Interviewer: A tryptophan beside a group of histidines marks this site on a DinB family protein from Spirochaetales.

The target sequence is: MISEPKVYEEQIESFFEMMERYAPVSGVVLNSDAWSLKEMVGHLIDSASNNHQRFIRLQTEKELRFPPYDAESWKTISHAQSCDYSCLITLWKSYNLYLLHIIKNADPKSLSNVWISEKGEKPLDSIIEDFFRHLEWHRELFLKRAAEIEAAGQPGNS

The starting minibinder, 65 residues long, is: SAYDKFTPRQRREAREIMRDWAGEGLSFDEFLALMRETMGASDDPSDSLDDFTTDDLRALYEALR

Predicted starting complex, target first:
Amino acid sequence: MISEPKVYEEQIESFFEMMERYAPVSGVVLNSDAWSLKEMVGHLIDSASNNHQRFIRLQTEKELRFPPYDAESWKTISHAQSCDYSCLITLWKSYNLYLLHIIKNADPKSLSNVWISEKGEKPLDSIIEDFFRHLEWHRELFLKRAAEIEAAGQPGNS
Amino acid sequence: SAYDKFTPRQRREAREIMRDWAGEGLSFDEFLALMRETMGASDDPSDSLDDFTTDDLRALYEALR
Repeated sequence: MISEPKVYEEQIESFFEMMERYAPVSGVVLNSDAWSLKEMVGHLIDSASNNHQRFIRLQTEKELRFPPYDAESWKTISHAQSCDYSCLITLWKSYNLYLLHIIKNADPKSLSNVWISEKGEKPLDSIIEDFFRHLEWHRELFLKRAAEIEAAGQPGNS
Repeated sequence: SAYDKFTPRQRREAREIMRDWAGEGLSFDEFLALMRETMGASDDPSDSLDDFTTDDLRALYEALR
């Protein structure tokens, strides 16, 4: 069980407000090595989808064999860049609020159950912690990318 | 190979980052930020990534993803 559900709810709401703020530039691609803001939101939906499976399945199995996913291939296949941005951020917010609900109600006995993949083993409590740490880290990356995009569009920038 | 430019410690840290974050499906941007943060905290000059280009680190990421 997470220790501060209100903090994580506020994290989700704050990031959604940031996503709304940058809607006008959400589709900008600066270069081939830089994901757009839309693609970042798509990645966070992919993360939610994979962790949804782990959060549920690890409450029914002591050892779960479940593949990791590859963010770059999922970005290519999902085509988030051509999706409506309002659709992406609405789905992201709702899905994450639902995942938070699942985590808040998780059976404490399941927290030590382990996900097993070719990359190693990870207990459910670590997966939950990393999920929220990944969200906060992506909030920082999102803001950094938004600033880069705005700077690139201003006269006199170098 | 993509690994030959990196020290054994740099390669081990890269593998551990990819392993620790496998559940999140790290993008290259996330991998790059984590590598720079992890190696930038080290006191050992041989851990520095200053001599590597973004392309070098992308090749390492592609080999591990």

What kind of evidence are we discussing?

Designer: Every structure and binding outcome here is computed, not measured. Each trial mutates the reference, the best binder so far.

Interviewer: Binder R19, in the first helix, rests against target K119. Is R19M harmful or helpful to the complex?

Designer: Neither; it is predicted to be roughly neutral and isn't kept. Methionine still meets K119, suggesting this contact needs no charge.

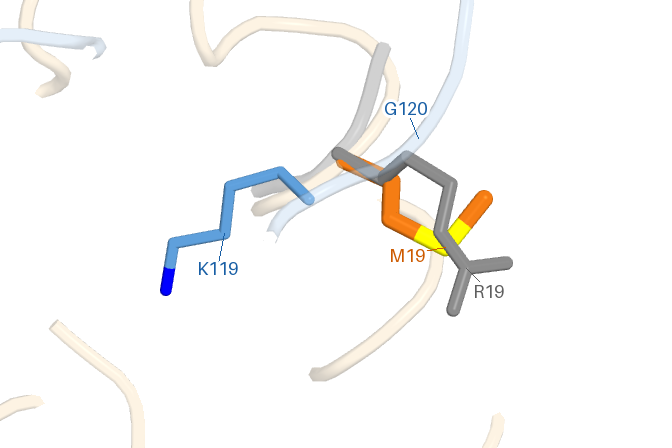
R19M near target K119 and G120, with the old side chain gray, the new one orange and target residues blue. Each close-up shows one of several predicted models, with close polar atoms joined by dashes; only those that persist from model to model count as bonds in the text.

Interviewer: In the second helix, F28's backbone bonds to target E72, E30 hydrogen-bonds to target H43, H134 and H138, and both E30 and L34 touch target W137. Might F28L/E30W/L34F weaken binding?

Designer: Predicted binding is equivalent, so the reference stays. The backbone bond and W137 contacts persist, and binder W30 lies against H134 and H138, perhaps offsetting the lost hydrogen bonds.

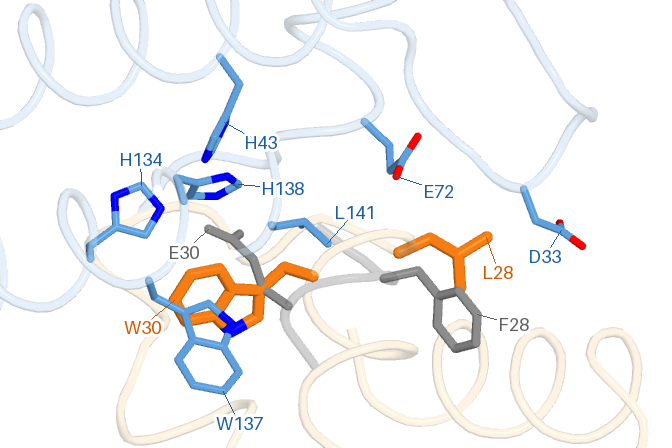
E30W and F28L near target E72, H134, W137 and H138.

Interviewer: Binder G23 makes only a backbone bond to target R54, and E30 has those histidine bonds. Does G23P/E30M hold on as well?

Designer: Even better, by prediction, and it becomes the reference. Proline keeps the bond and adds packing against target W115 and K122, while methionine covers H134 and W137. Added nonpolar contact probably helps, though neither mutation is isolated.

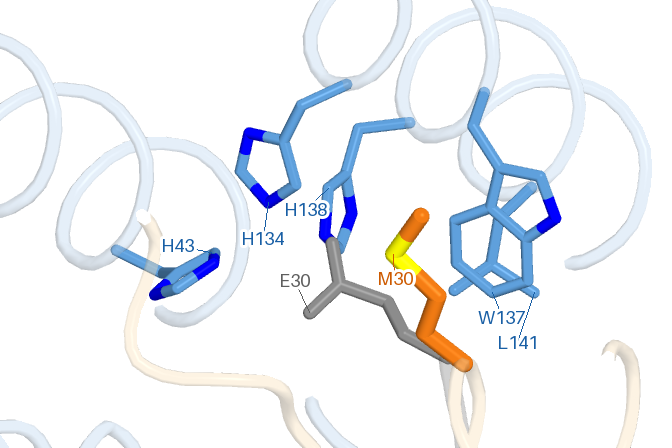
E30M among target H43, H134, W137, H138 and L141.

Interviewer: Binder R36, in the second helix, has no lasting target contact. Does R36E harm or help?

Designer: Neither, in the prediction, so it is set aside. Glutamate doesn't engage the target either.

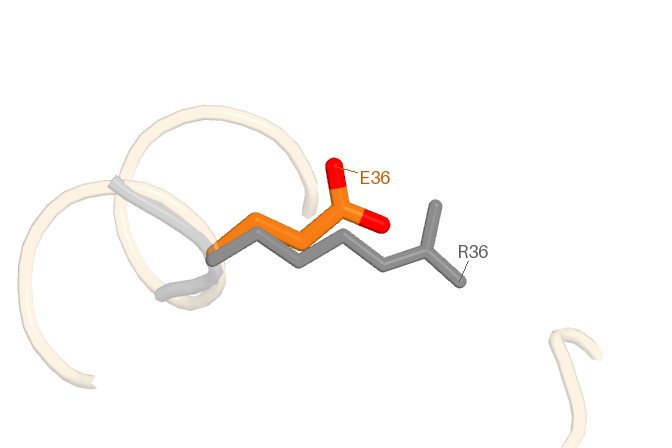
R36E, with no target residue close enough to draw.

Interviewer: Binder A22, in the first helix, touches target W115 and K119. I wonder whether A22E makes a weaker binder.

Designer: A stronger one, in fact, as modelled, and it is kept. Glutamate retains those contacts, reaches target P68, hydrogen-bonds to target S117 and forms a salt bridge with K119. Its length and charge probably both contribute, although binder E24 loses some hydrogen bonding.

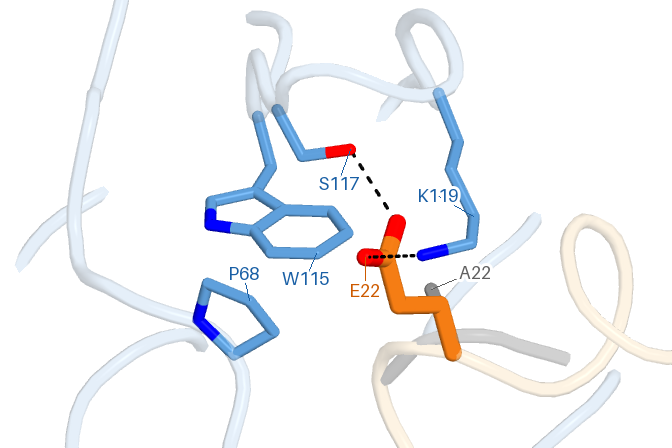
A22E beside target P68, W115, S117 and K119.

Interviewer: Binder P23 contacts target R54, W115 and K122, binder L34 and E37 touch target W137, and the binder's terminal R65 pairs with target D70. Does P23E/L34V/E37F/R65S hold on as well?

Designer: Yes, its computed hold is better, and all are carried forward. E23 forms a salt bridge with K122 but sits near negative target D130. V34 and F37 meet W137, S65 loses the pairing, and binder D20 gains one with target R133. Aromatic packing by F37 may help, but the credit can't be divided.

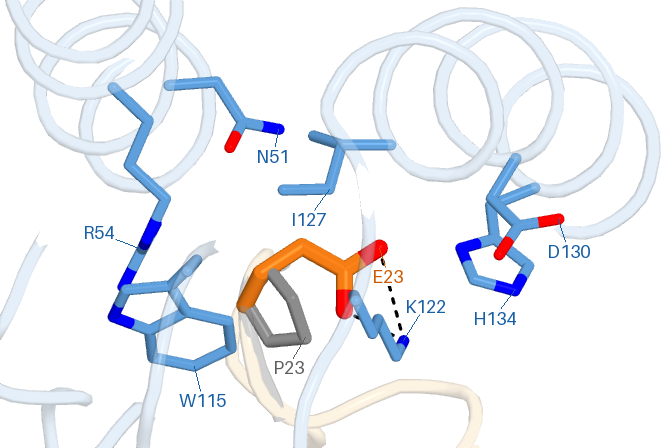
P23E near target R54, W115, K122 and D130.

Interviewer: Binder M18 only grazes target K119, E23 lies between those opposite charges, and R36 remains unengaged. Is M18V/E23P/R36E harmful or helpful?

Designer: Helpful, the prediction says, making this the reference. V18 settles against K119, and P23 contacts target W115, K122 and I127 without the repulsion from D130. Since R36E alone was neutral earlier, the other mutations are likelier contributors.

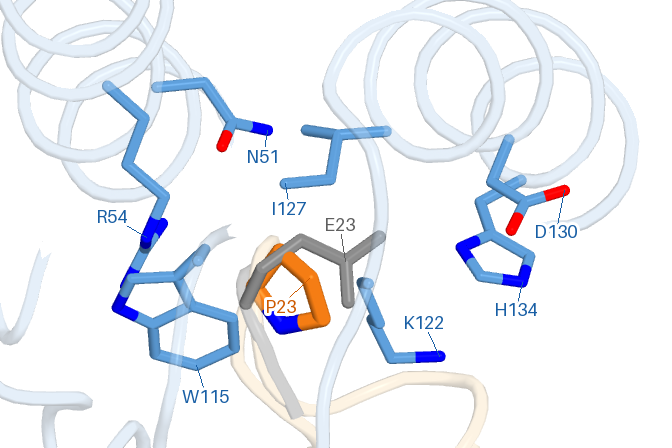
E23P near target W115, K122, I127 and D130.

Interviewer: Binder R19 bonds to target K119, E121 and K122, F28 contacts target D33 and E72, and V34 touches target W137. Binder D29 bonds to the backbone of target W35, touches target L141 and pairs with target R145. Might R19Y/F28L/D29S/V34I weaken binding?

Designer: Yes, predicted binding is far weaker, so they are dropped. Y19 and I34 keep much of the earlier contact, but L28 leaves D33 and S29 loses aspartate's hydrogen bond and salt bridge. That last loss is a plausible cause, though not isolated.

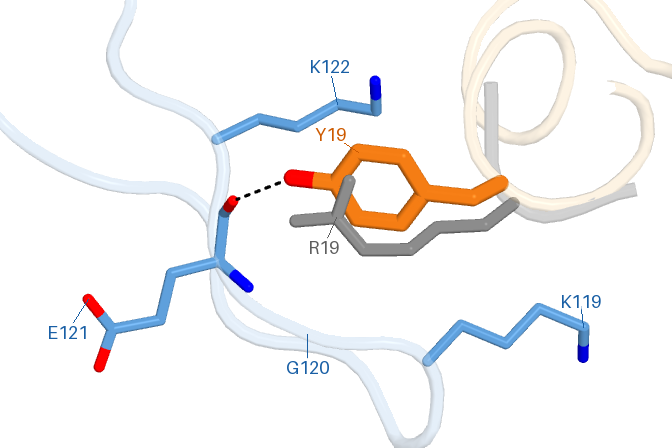
R19Y beside target K119, G120, E121 and K122.

Interviewer: Binder D20 pairs with target R133 and bonds to target H134, despite target D130 nearby. L64, in the binder's third helix, skims target K119. Does D20S/L64E hold on as well?

Designer: No, far less well in the model, and the reference stands. Serine loses both interactions, binder R19 loses hydrogen bonds, and E64 remains peripheral. Removing the aspartate is the likelier problem.

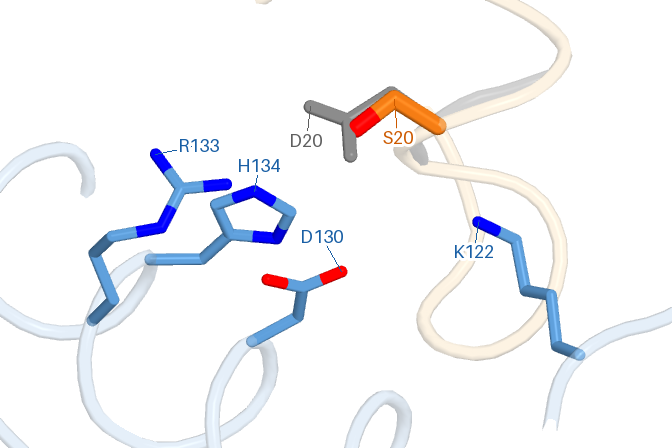
D20S near target K122, D130, R133 and H134.

Interviewer: S27, in a binder loop, sits against target W35. Is S27M harmful or helpful?

Designer: Very harmful, by prediction, and it isn't kept. Methionine additionally reaches target H43 and H138, but binder R19 loses its bonds to target K119, E121 and K122. The added bulk may shift the binder out of position.

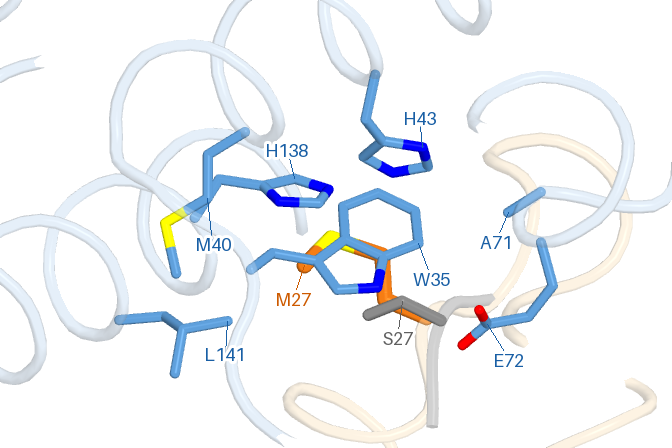
S27M among target W35, M40, H43 and H138.

Interviewer: Binder P23 nestles against target W115, K122 and I127. Could you tell me whether P23D weakens binding?

Designer: Yes, it is a weaker predicted binder, so proline stays. Aspartate pairs with K122, but loses I127 and approaches negative target D130, while binder R19 loses contacts. The salt bridge apparently doesn't cover those costs.

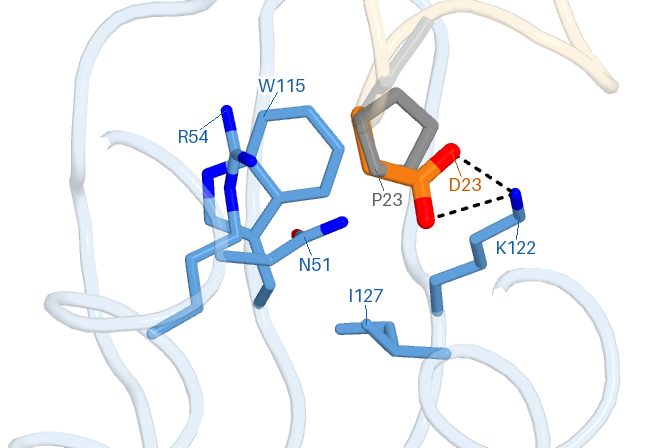
P23D beside target R54, W115, K122 and I127.

Interviewer: With P23 in that same niche and binder D29 engaging target W35, L141 and R145, does P23K/D29E hold on as well?

Designer: No, its computed hold is much poorer, and it is discarded. Lysine pairs with target D130 but lies near positive target K122, and binder R19 loses hydrogen bonds. E29 keeps only the R145 pairing. Either repulsion at 23 or extra length at 29 could be responsible.

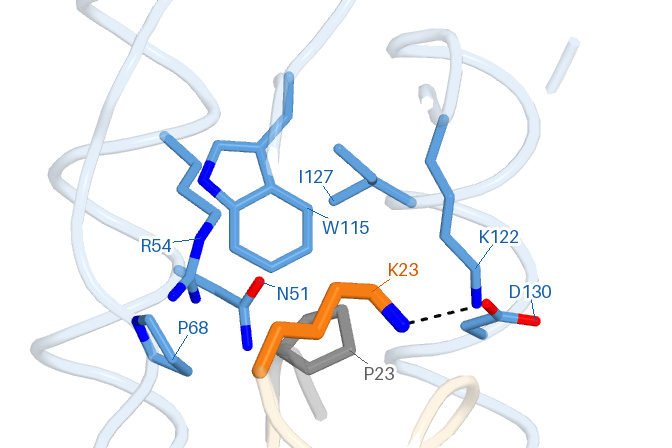
P23K near target W115, K122, I127 and D130.

Interviewer: Next to that same D29, binder M30 lies against target W137, H138 and L141. Does D29V/M30L harm or help?

Designer: It is predicted to do great harm, so the reference remains. Valine has no stable target contact, and leucine loses H138. Losing aspartate's polar interactions probably matters, but leucine's branched shape may too.

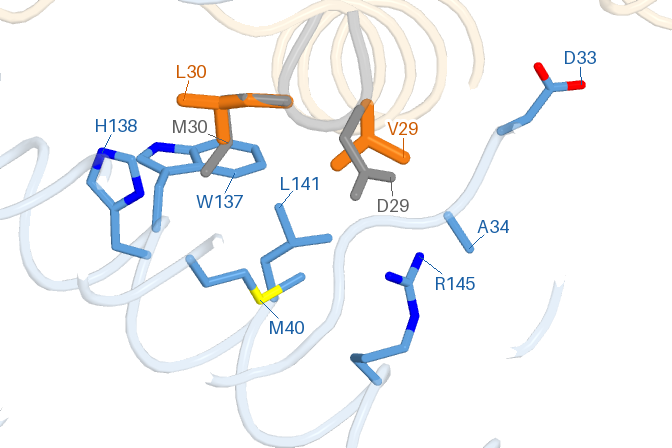
D29V and M30L near target W137, H138, L141 and R145.

Interviewer: Binder E22 bonds to target S117 and K119, F28 contacts target D33 and E72, and V34 meets target W137. Might E22F/F28Y/V34A make a weaker binder?

Designer: Yes, far weaker as predicted, and it is dropped. The binder can't be placed reliably, so its new contacts are unknown. Phenylalanine cannot supply glutamate's polar interactions, which is one possible cause.

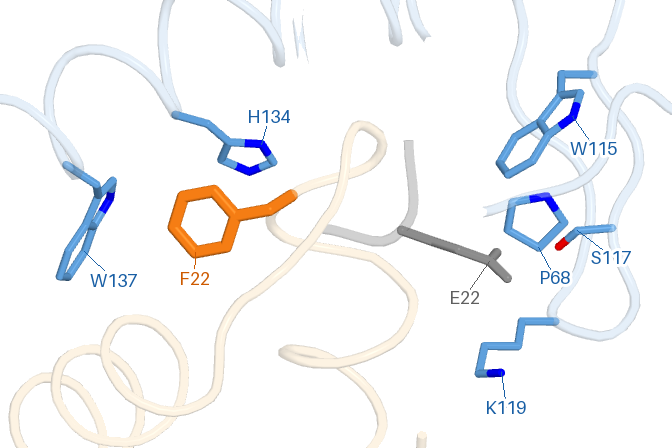
E22F, laid onto the earlier design's pose, near target P68, W115, S117 and K119.

Interviewer: Binder L26, in the loop, just brushes target A71. Does L26N hold on as well?

Designer: No, it is expected to hold far less well, so leucine stays. No dependable binding arrangement emerges, and that faint contact doesn't explain why. Leucine may support the binder's own loop shape.

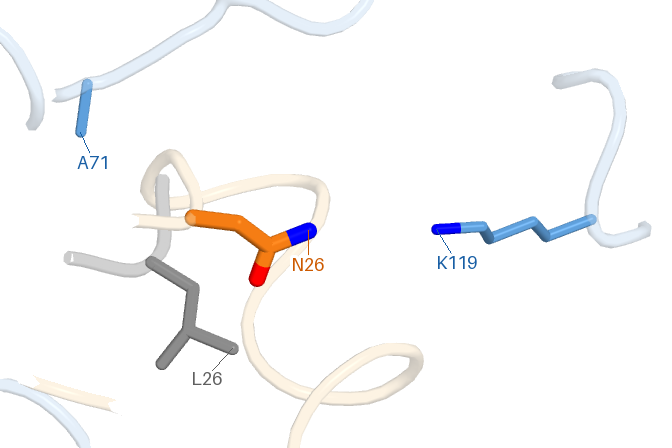
L26N with target A71 and K119.

Interviewer: Binder E24 hydrogen-bonds to target N51 and H134, touches target F131, and bonds through its backbone to target S47 and Y69. F28 still meets target D33 and E72. Is E24D/F28Y harmful or helpful?

Designer: Severely harmful, in the prediction, and it isn't kept. The binder's placement is uncertain. Aspartate may be too short to reach glutamate's partners, but both variants containing F28Y lack a reliable placement, so tyrosine is also suspect.

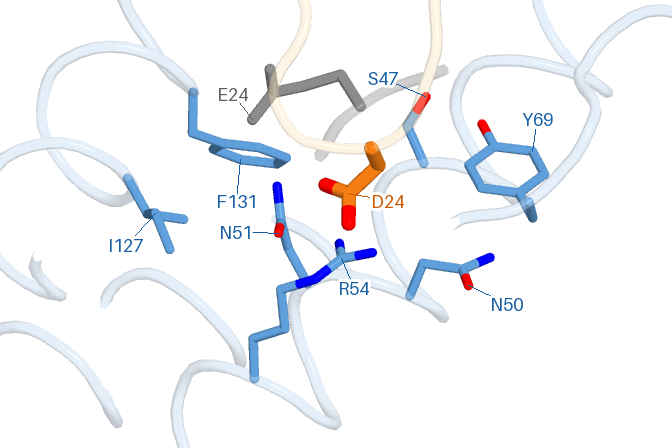
E24D, laid onto the earlier design's pose, near target S47, N51, Y69 and F131.

Interviewer: Which design is best overall?

Designer: The one carrying M18V/A22E/G23P/E30M/L34V/R36E/E37F/R65S. Its predicted binding is far better than the starting design's, and its interface is modelled with confidence.

Its sequence is: SAYDKFTPRQRREAREIVRDWEPEGLSFDMFLAVMEFTMGASDDPSDSLDDFTTDDLRALYEALS

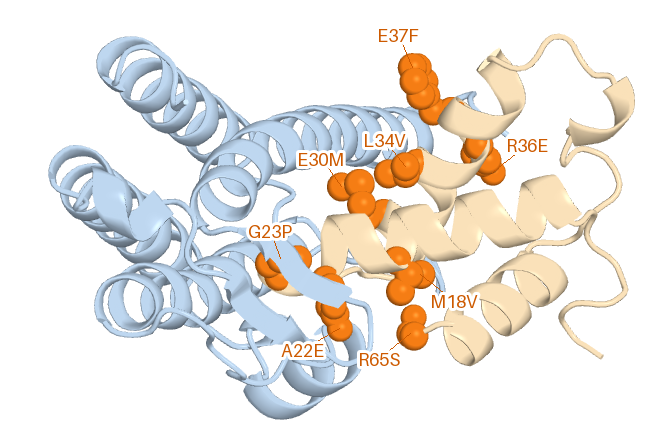
The final complex, with the target pale blue, the binder pale orange and side chains that differ from the start as orange spheres.

Interviewer: What does this target want from a binder?

Designer: In the binder's first helix, the predictions favor glutamate at 22 for target S117 and K119, and proline at 23 against target W115 and I127. Single mutations support both. Less directly, they favor aspartate at 20 for target R133 and glutamate at 24 for target N51 and H134.

In the second helix, they favor aspartate at 29 for target W35 and R145, and nonpolar M30, V34 and F37 around target W137, though that evidence comes from combined mutations.

They also favor keeping leucine at 26 and a small residue at 27, while avoiding charge at 23, where target K122 and D130 present either sign with a like-charged neighbor.